Side-chain replacements in a nanobody directed at a Roseitalea DUF2285 protein

The target is a DUF2285 domain-containing protein from Roseitalea, or possibly one domain of it: MRAYRDLAPTDEMLTGYDRRCFKLYIMLIDADDAGVPWDDSYPHLFDEPIGAHRQQAERRHRSHLHRARWMTAAGYRQLL

The starting binder is a nanobody of 116 residues: QVQLQESGGGLVQPGGSLRLSCAASGDTFRIAGIGWYRQSPGKQRELVATITRGGTTIHVYSVKGRFTISRENAKNAWYLQMNSLKPEDTGVYYCHAWLYGAPDSWGQGTQVTVSS

Predicted structure:
Amino acid sequence: MRAYRDLAPTDEMLTGYDRRCFKLYIMLIDADDAGVPWDDSYPHLFDEPIGAHRQQAERRHRSHLHRARWMTAAGYRQLL
Amino acid sequence: QVQLQESGGGLVQPGGSLRLSCAASGDTFRIAGIGWYRQSPGKQRELVATITRGGTTIHVYSVKGRFTISRENAKNAWYLQMNSLKPEDTGVYYCHAWLYGAPDSWGQGTQVTVSS
């Protein structure tokens, strides 16, 4: 079983999955802030080679980075 | 390995302020972000604030923005500014680091007591 979903949640509330992904979200933000291309960071962050499914890997990275940025802007209020 | 050392805790009256500091040493290149957690007696440790290496903050978990996390520029030091302190803020405050390629690191904690 993969450790990560194909797409991050889009819920208005933090989910259990988001809480398990918190370290991933911090690392995604850090890599993105440093200007690291997604395909350079993806294998280390998701512990998965890109392989033949490049579009799927890019979507996974993009959706999780988007969720991570949402967490910094809005979702933090739910980290009670 | 990364070592974290907290300082700045103490006893303060309600409405007062404290500034906690966290200094990191060792393999600090692994640090993706720093967080502050607190643990009140009989309760679970809870996240208060996080800042990434690049300065992106997860807004401080606090009532109405009373706490602010920041980083000392060009150093391996971070701060938690705590204003308008209340008795419910009493607890042990821990510095925490998310590390690339390693388990998270924790400091030993610093006691904050808000009491008359």

The site is mostly helical. It combines a hydrophobic surface, including target Phe22, Ile26, Met27 and Ile29, with the charged Lys23, Asp30 and Asp33, and extends toward Thr72 and Tyr76. In the starting binder, CDR2 lies against target Ile26, Ile29 and Thr72, CDR3 reaches Phe22, Lys23 and Met27, and all three CDRs meet Asp30. Residues are numbered sequentially along each chain, not by an antibody scheme. All structures and outcomes here are computed predictions, untested by experiment.

The first design combines T52L and Y100F and is predicted to impair binding severely. Beforehand, binder Thr52 in CDR2 rests against target Ile26 and Ile29, while binder Tyr100 in CDR3 hydrogen-bonds to target Asp30 and the backbone of Met27. Phenylalanine lacks the hydroxyl for such bonds, which may matter, but no reliable complex emerges and the replacements cannot be judged separately.

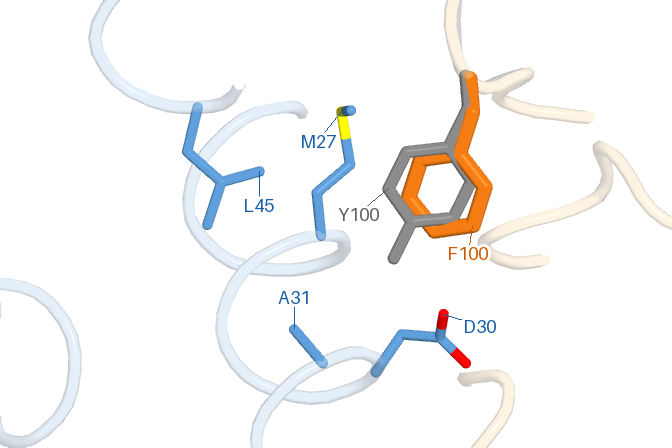
Y100F laid onto the starting pose near target Met27 and Asp30, with the old side chain in gray, the new one in orange and target residues in blue. Only one of the repeated predictions is pictured each time, with dashes for its possible hydrogen bonds; the text counts only contacts that most of the models share.

G33A, in CDR1 of the starting binder, is predicted to be tolerated, with no clear gain. Glycine and alanine alike only graze target Ile26. Small shifts elsewhere may cancel out: binder Ala32 gains contact with target Met27, for example, while the CDR3 backbone loses its hydrogen bonds to target Lys23. The replacement is not kept.

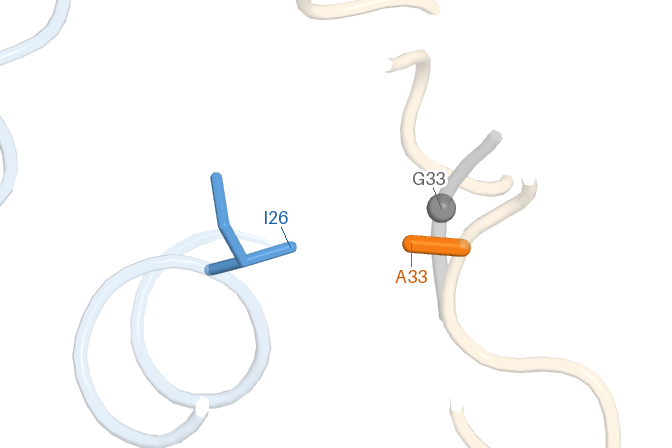
G33A beside target Ile26.

Pairing T56V with Y100L is strongly disfavored by the calculation. Binder Thr56 in CDR2 touches target Ile29 and Thr72 and hydrogen-bonds to Asp33, and valine keeps its shape without the hydroxyl. Leucine likewise removes the polar tip of binder Tyr100. Either loss could leave a target carboxylate without a partner, though there is no dependable pose to confirm this.

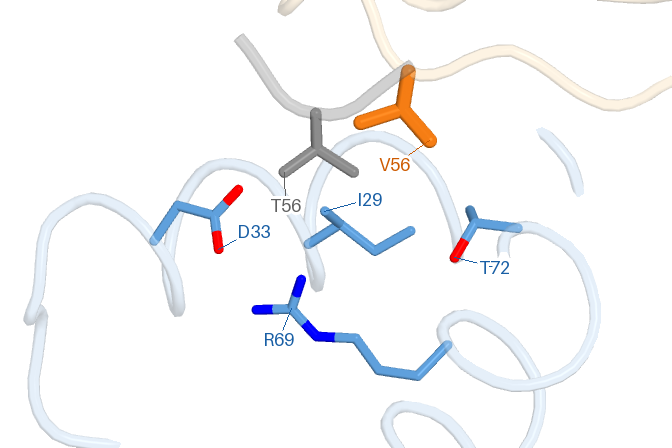
T56V with target Ile29, Asp33, Arg69 and Thr72.

The next design carries G33A, I58F and A102R, and is expected to hurt binding badly. Binder Ile58 in CDR2 sits against target Phe22 and Thr72, and binder Ala102 in CDR3 makes a backbone hydrogen bond with target Lys23. The variant cannot be placed with confidence. Since G33A alone is tolerated, suspicion falls on a rigid ring crowding position 58 or a positive charge approaching the target lysine.

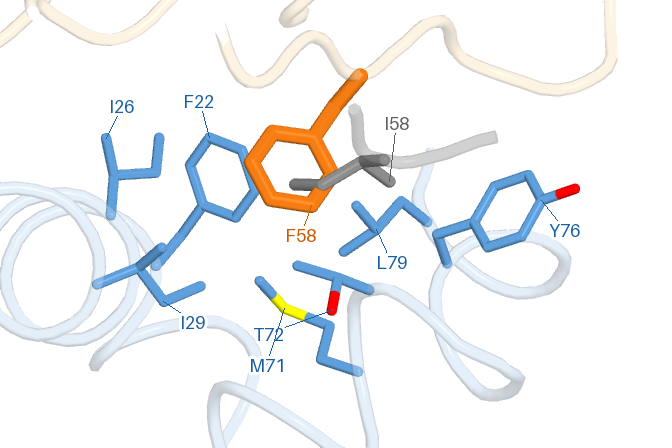
I58F among target Phe22, Met71, Thr72 and Tyr76.

T52I, made alone on the starting binder, is predicted to improve binding greatly. Isoleucine keeps the contacts of threonine with target Ile26 and Ile29 and also reaches Asp30. It preserves the branch at the beta carbon while exchanging a hydroxyl for hydrocarbon, which plausibly suits these nonpolar neighbors. The gain comes even though binder Thr56 loses its contact with target Ile29 and its hydrogen bond to Asp33. This becomes the best design so far.

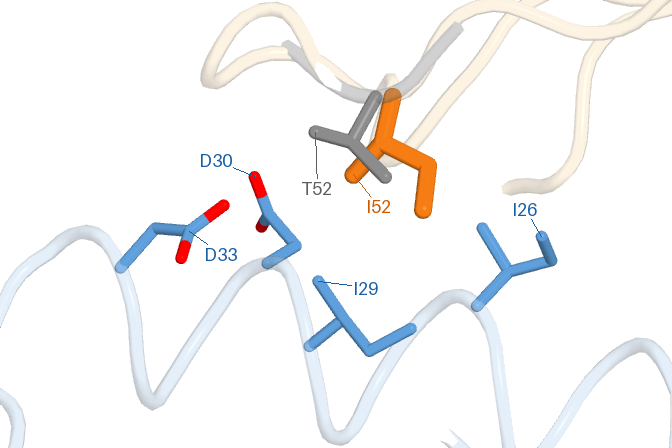
T52I with target Ile26, Ile29, Asp30 and Asp33.

Adding Y100R leaves predicted binding essentially unchanged. The tyrosine's hydrogen bonds and its packing against target Met27, Asp30 and Leu45 give way to a salt bridge with Asp30. Charge pairing apparently makes up for the lost ring and hydroxyl without surpassing them, and the best design so far retains tyrosine.

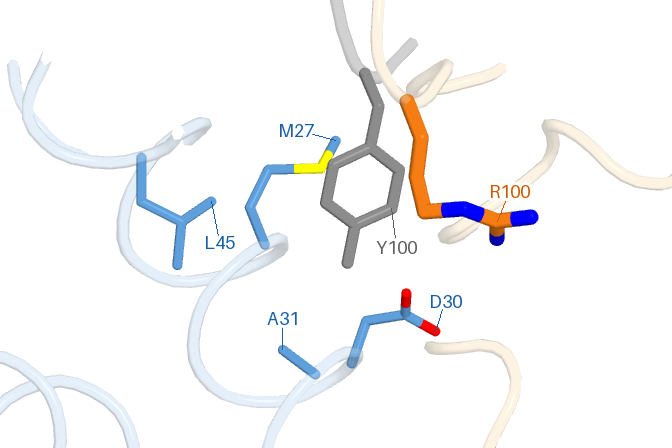
Y100R near target Met27, Asp30 and Leu45.

I58L is also predicted to be neutral and is not carried forward. In the T52I background, binder Ile58 touches target Thr72 and Tyr76, and leucine extends this to Phe22, Met71 and Leu79. The contacts do not explain why the broader packing brings no benefit.

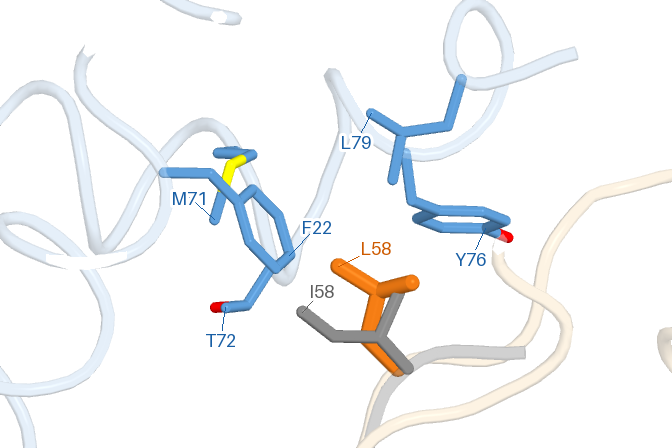
I58L among target Phe22, Met71, Thr72, Tyr76 and Leu79.

Together, A32N and Y100M are predicted to be highly damaging. Binder Ala32 in CDR1 fits against target Met27 and Asp30, where a larger, polar asparagine may lack room. Methionine at binder position 100 can offer that aspartate neither a side-chain hydrogen bond donor nor a positive charge. With no trustworthy model of the complex, both explanations stay open.

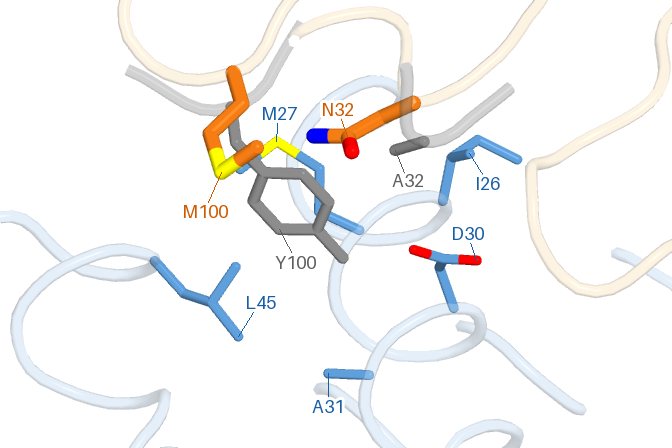
Y100M and A32N with target Ile26, Met27 and Asp30.

The calculation strongly disfavors A32W with W98D, and finds no convincing binding mode. Binder Trp98 in CDR3 ordinarily covers target Phe22, Lys23 and Ile26. Aspartate might pair with the lysine, but it would put a charge on a largely hydrophobic patch, while tryptophan at binder position 32 demands far more space than alanine.

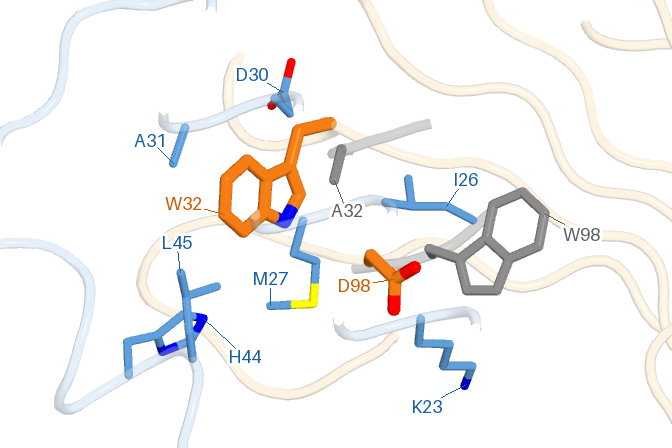
A32W and W98D with target Lys23, Ile26, Met27 and Asp30.

A design with G33A, I52T and Y100L is expected to hurt binding greatly. It undoes the favorable isoleucine against target Ile26, Ile29 and Asp30, and removes the hydrogen-bonding group of binder Tyr100. Its pose is uncertain, but the reversion probably accounts for part of the loss, and the leucine may add to it.

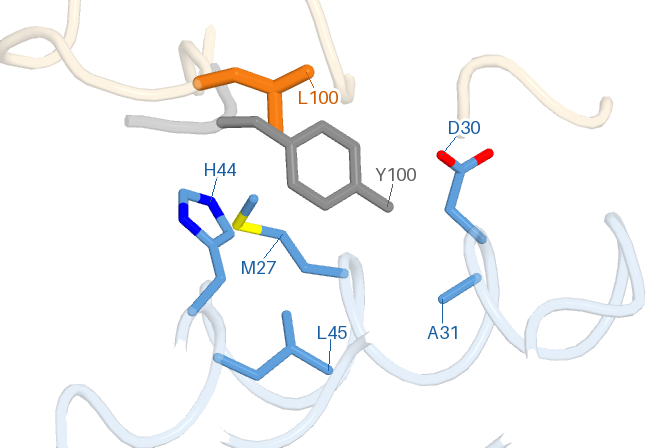
Y100L near target Met27, Asp30, His44 and Leu45.

Combining R53K, T56S and L99R is predicted to impair binding sharply. In the best design so far, binder Arg53 in CDR2 forms a salt bridge with target Asp30, binder Thr56 touches target Thr72, and binder Leu99 in CDR3 has a backbone hydrogen bond with target Lys23. Shorter CDR2 side chains or a new positive charge near that lysine could be responsible, but the new interface is too uncertain to say.

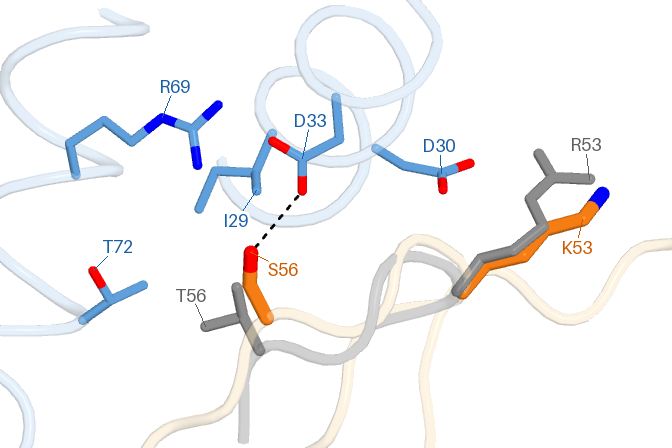
T56S and R53K with target Asp30, Asp33 and Thr72.

On its own, W98K is predicted to be severely damaging, and the nanobody no longer settles into a credible pose. A flexible, charged side chain replaces the ring that lies over target Phe22, Lys23 and Ile26. The likely costs are lost hydrophobic cover and repulsion from target Lys23.

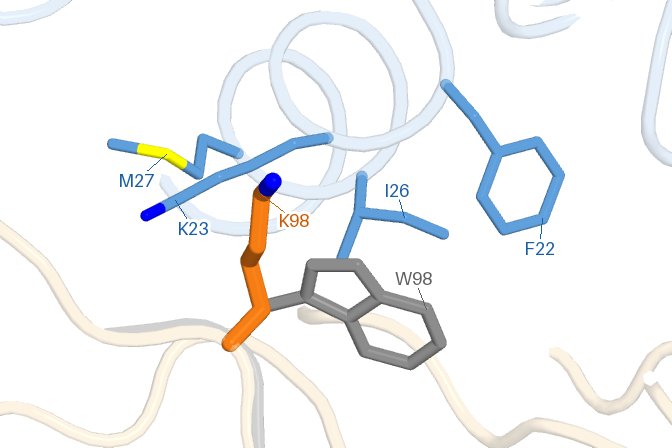
W98K laid onto the earlier pose, with target Phe22, Lys23, Ile26 and Met27.

The single replacement R53K is disfavored by the calculation. Like arginine, lysine lies against target Asp30 and forms a salt bridge with it, but binder Ala32 loses its own contact with that aspartate. Charge alone seems insufficient here, and the broad guanidinium group may hold the neighboring loops in a better arrangement.

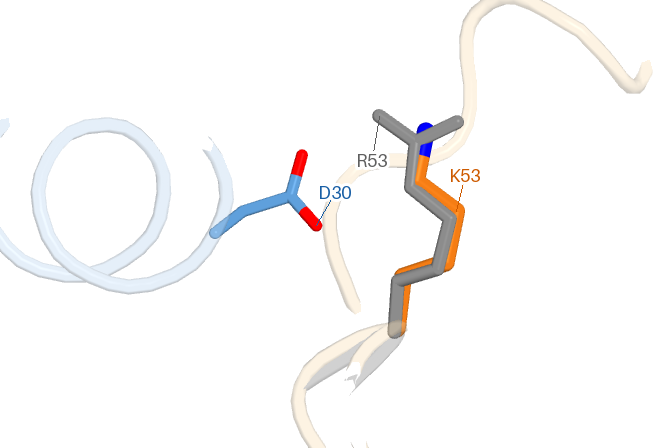
R53K beside target Asp30.

T50R, G54S and D104Y together are expected to hurt binding heavily, and yield no reliable complex. Tyrosine removes the salt bridge between binder Asp104 in CDR3 and target Lys23. In CDR2, binder Thr50 just brushes target Phe22 and Ile26, an unpromising setting for arginine, and binder Gly54 lies at the edge of target Asp30 and Asp33, where serine might strain the loop. No replacement can be singled out.

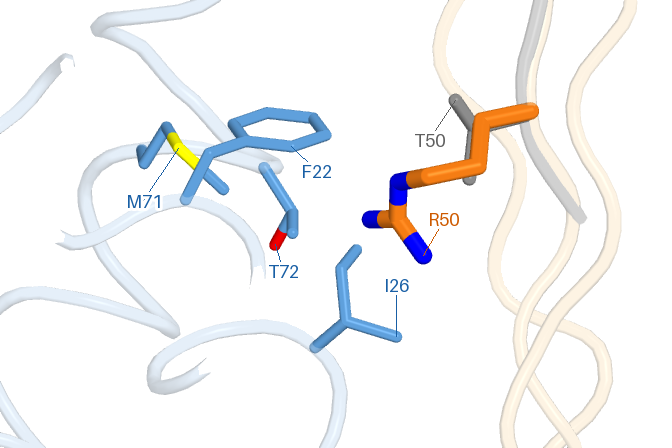
T50R laid onto the earlier pose, with target Phe22, Ile26, Met71 and Thr72.

Introducing H59M and W98M is predicted to be advantageous. Binder Met98 covers target Phe22, Lys23 and Ile26 as tryptophan does, so this patch appears to accept a nonpolar chain without a ring. Binder position 59 in CDR2 only skims target Tyr76 before and after, and binder Lys64 no longer sits near the like-charged target Arg77. The benefit cannot be assigned to either replacement, and both join T52I in the best design so far.

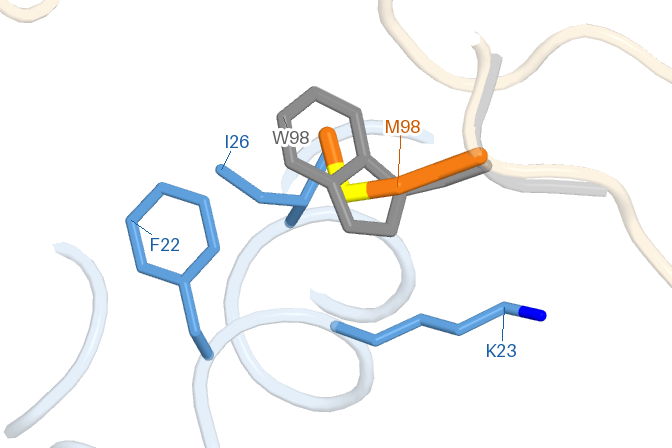
W98M with target Phe22, Lys23 and Ile26.

On this new background, G33A makes no appreciable difference to predicted binding. The added methyl group again makes only marginal contact with target Ile26, and binder framework residue Leu47 loses its contact with target Phe22. The design is set aside.

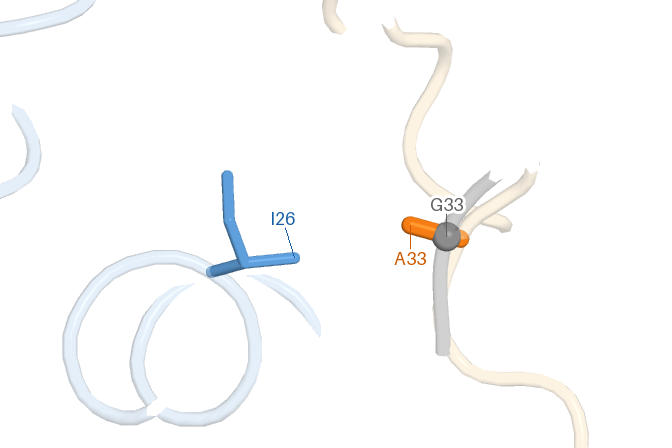
G33A next to target Ile26.

A design combining G33A, I58V and Y100R is favored by the calculation and becomes the best design so far. Binder Val58 keeps target Thr72 but gives up Phe22, and binder Ala33 still only grazes target Ile26. Binder Arg100 forms a salt bridge with target Asp30 as binder Arg53 leaves it. Elsewhere, binder Met98 reaches target Met27 and binder Tyr61 meets target Arg77, while binder Leu99 loses its bond to target Lys23. G33A and Y100R are each neutral alone in earlier designs, but I58V is never isolated, so the gain belongs to the combination.

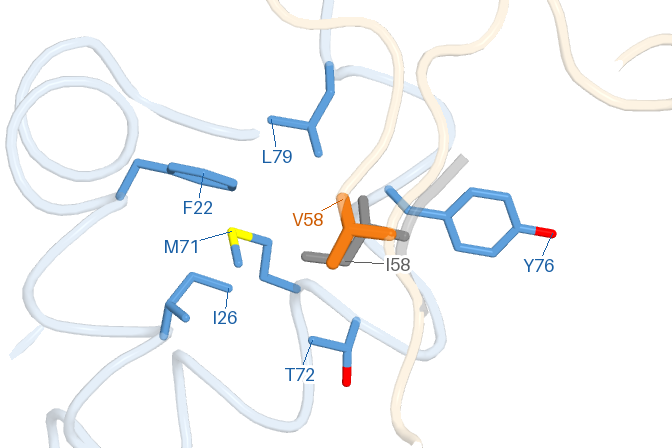
I58V among target Phe22, Ile26, Thr72 and Tyr76.

V58E with R100N is predicted to impair binding drastically. Glutamate brings a charge to where binder Val58 meets target Thr72 amid hydrophobic residues, and asparagine cannot keep the salt bridge from binder Arg100 to target Asp30. Either could explain why no well-defined complex is predicted.

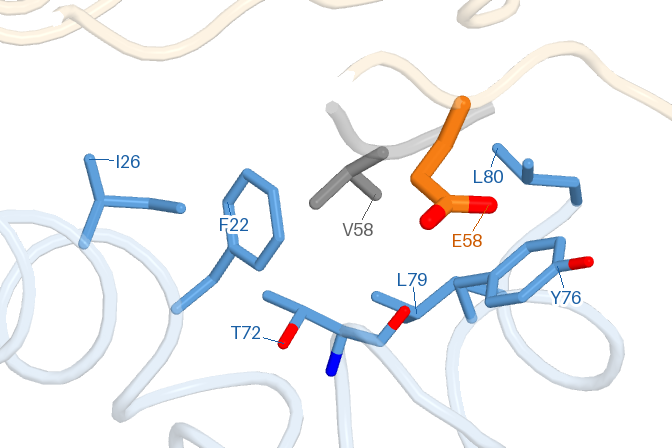
V58E among target Phe22, Thr72, Tyr76 and Leu79.

The pair I52R and L99F is strongly disfavored by the calculation, leaving the binding mode unresolved. Binder Leu99 now has only slight contact with target Met27, whereas binder Ile52 sits against target Ile26, Ile29 and Asp30. A long, charged arginine on those isoleucines is the likelier cause despite the nearby aspartate, although the phenylalanine may contribute.

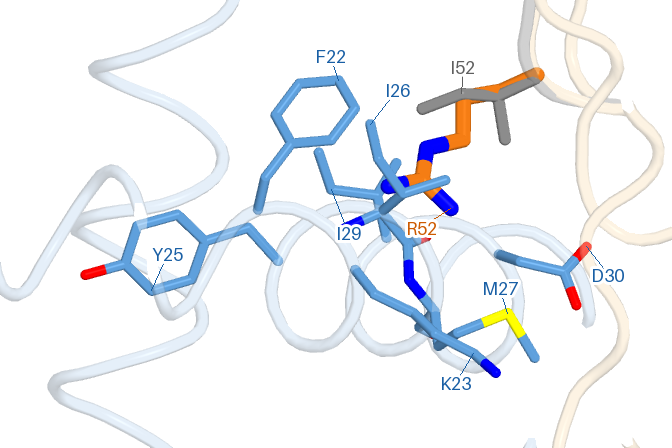
I52R laid onto the earlier pose, with target Ile26, Ile29 and Asp30.

The best design overall carries G33A, T52I, I58V, H59M, W98M and Y100R: QVQLQESGGGLVQPGGSLRLSCAASGDTFRIAAIGWYRQSPGKQRELVATIIRGGTTVMVYSVKGRFTISRENAKNAWYLQMNSLKPEDTGVYYCHAMLRGAPDSWGQGTQVTVSS

Its interface is modelled with confidence, and it is predicted to bind far better than the starting nanobody.

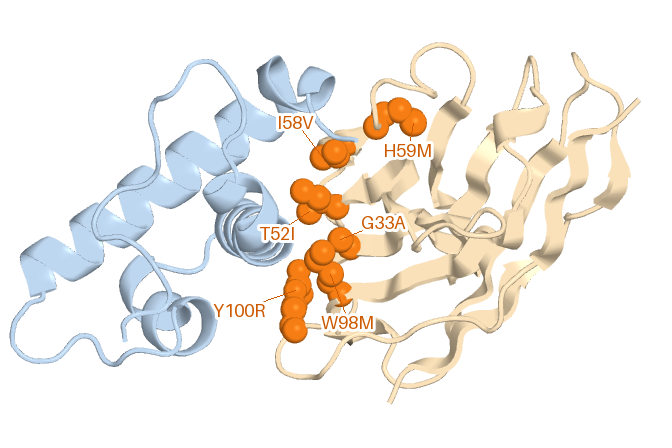
The final complex, with the target in pale blue, the binder in pale orange and the side chains that differ from the start as orange spheres.

For this target, the predictions favor nonpolar cover over Phe22, Ile26, Met27 and Ile29, flanked by complementary charges. The clearest preference is for isoleucine at binder position 52. Binder position 98 suits a sizeable hydrophobic side chain, methionine or tryptophan, and position 58 accepts valine, isoleucine or leucine against target Thr72. The binder framework completes the surface, with Leu47 on target Phe22, Val60 on target Leu79 and Leu80, Tyr61 on target Arg77 and Lys64 on target Tyr76.

At the polar margins, the favored designs give target Asp30 a hydrogen-bonding tyrosine or a charged arginine at binder position 100, and keep binder Asp104 opposite target Lys23. They also retain the small binder Ala32 and Arg53, which is preferred to lysine where the two are compared. The predictions argue most directly against lysine at binder position 98. With less certainty, because the evidence comes from combined replacements, they also discourage aspartate there, charges at binder positions 50, 52 and 58, larger side chains at 32, and purely nonpolar ones at 100.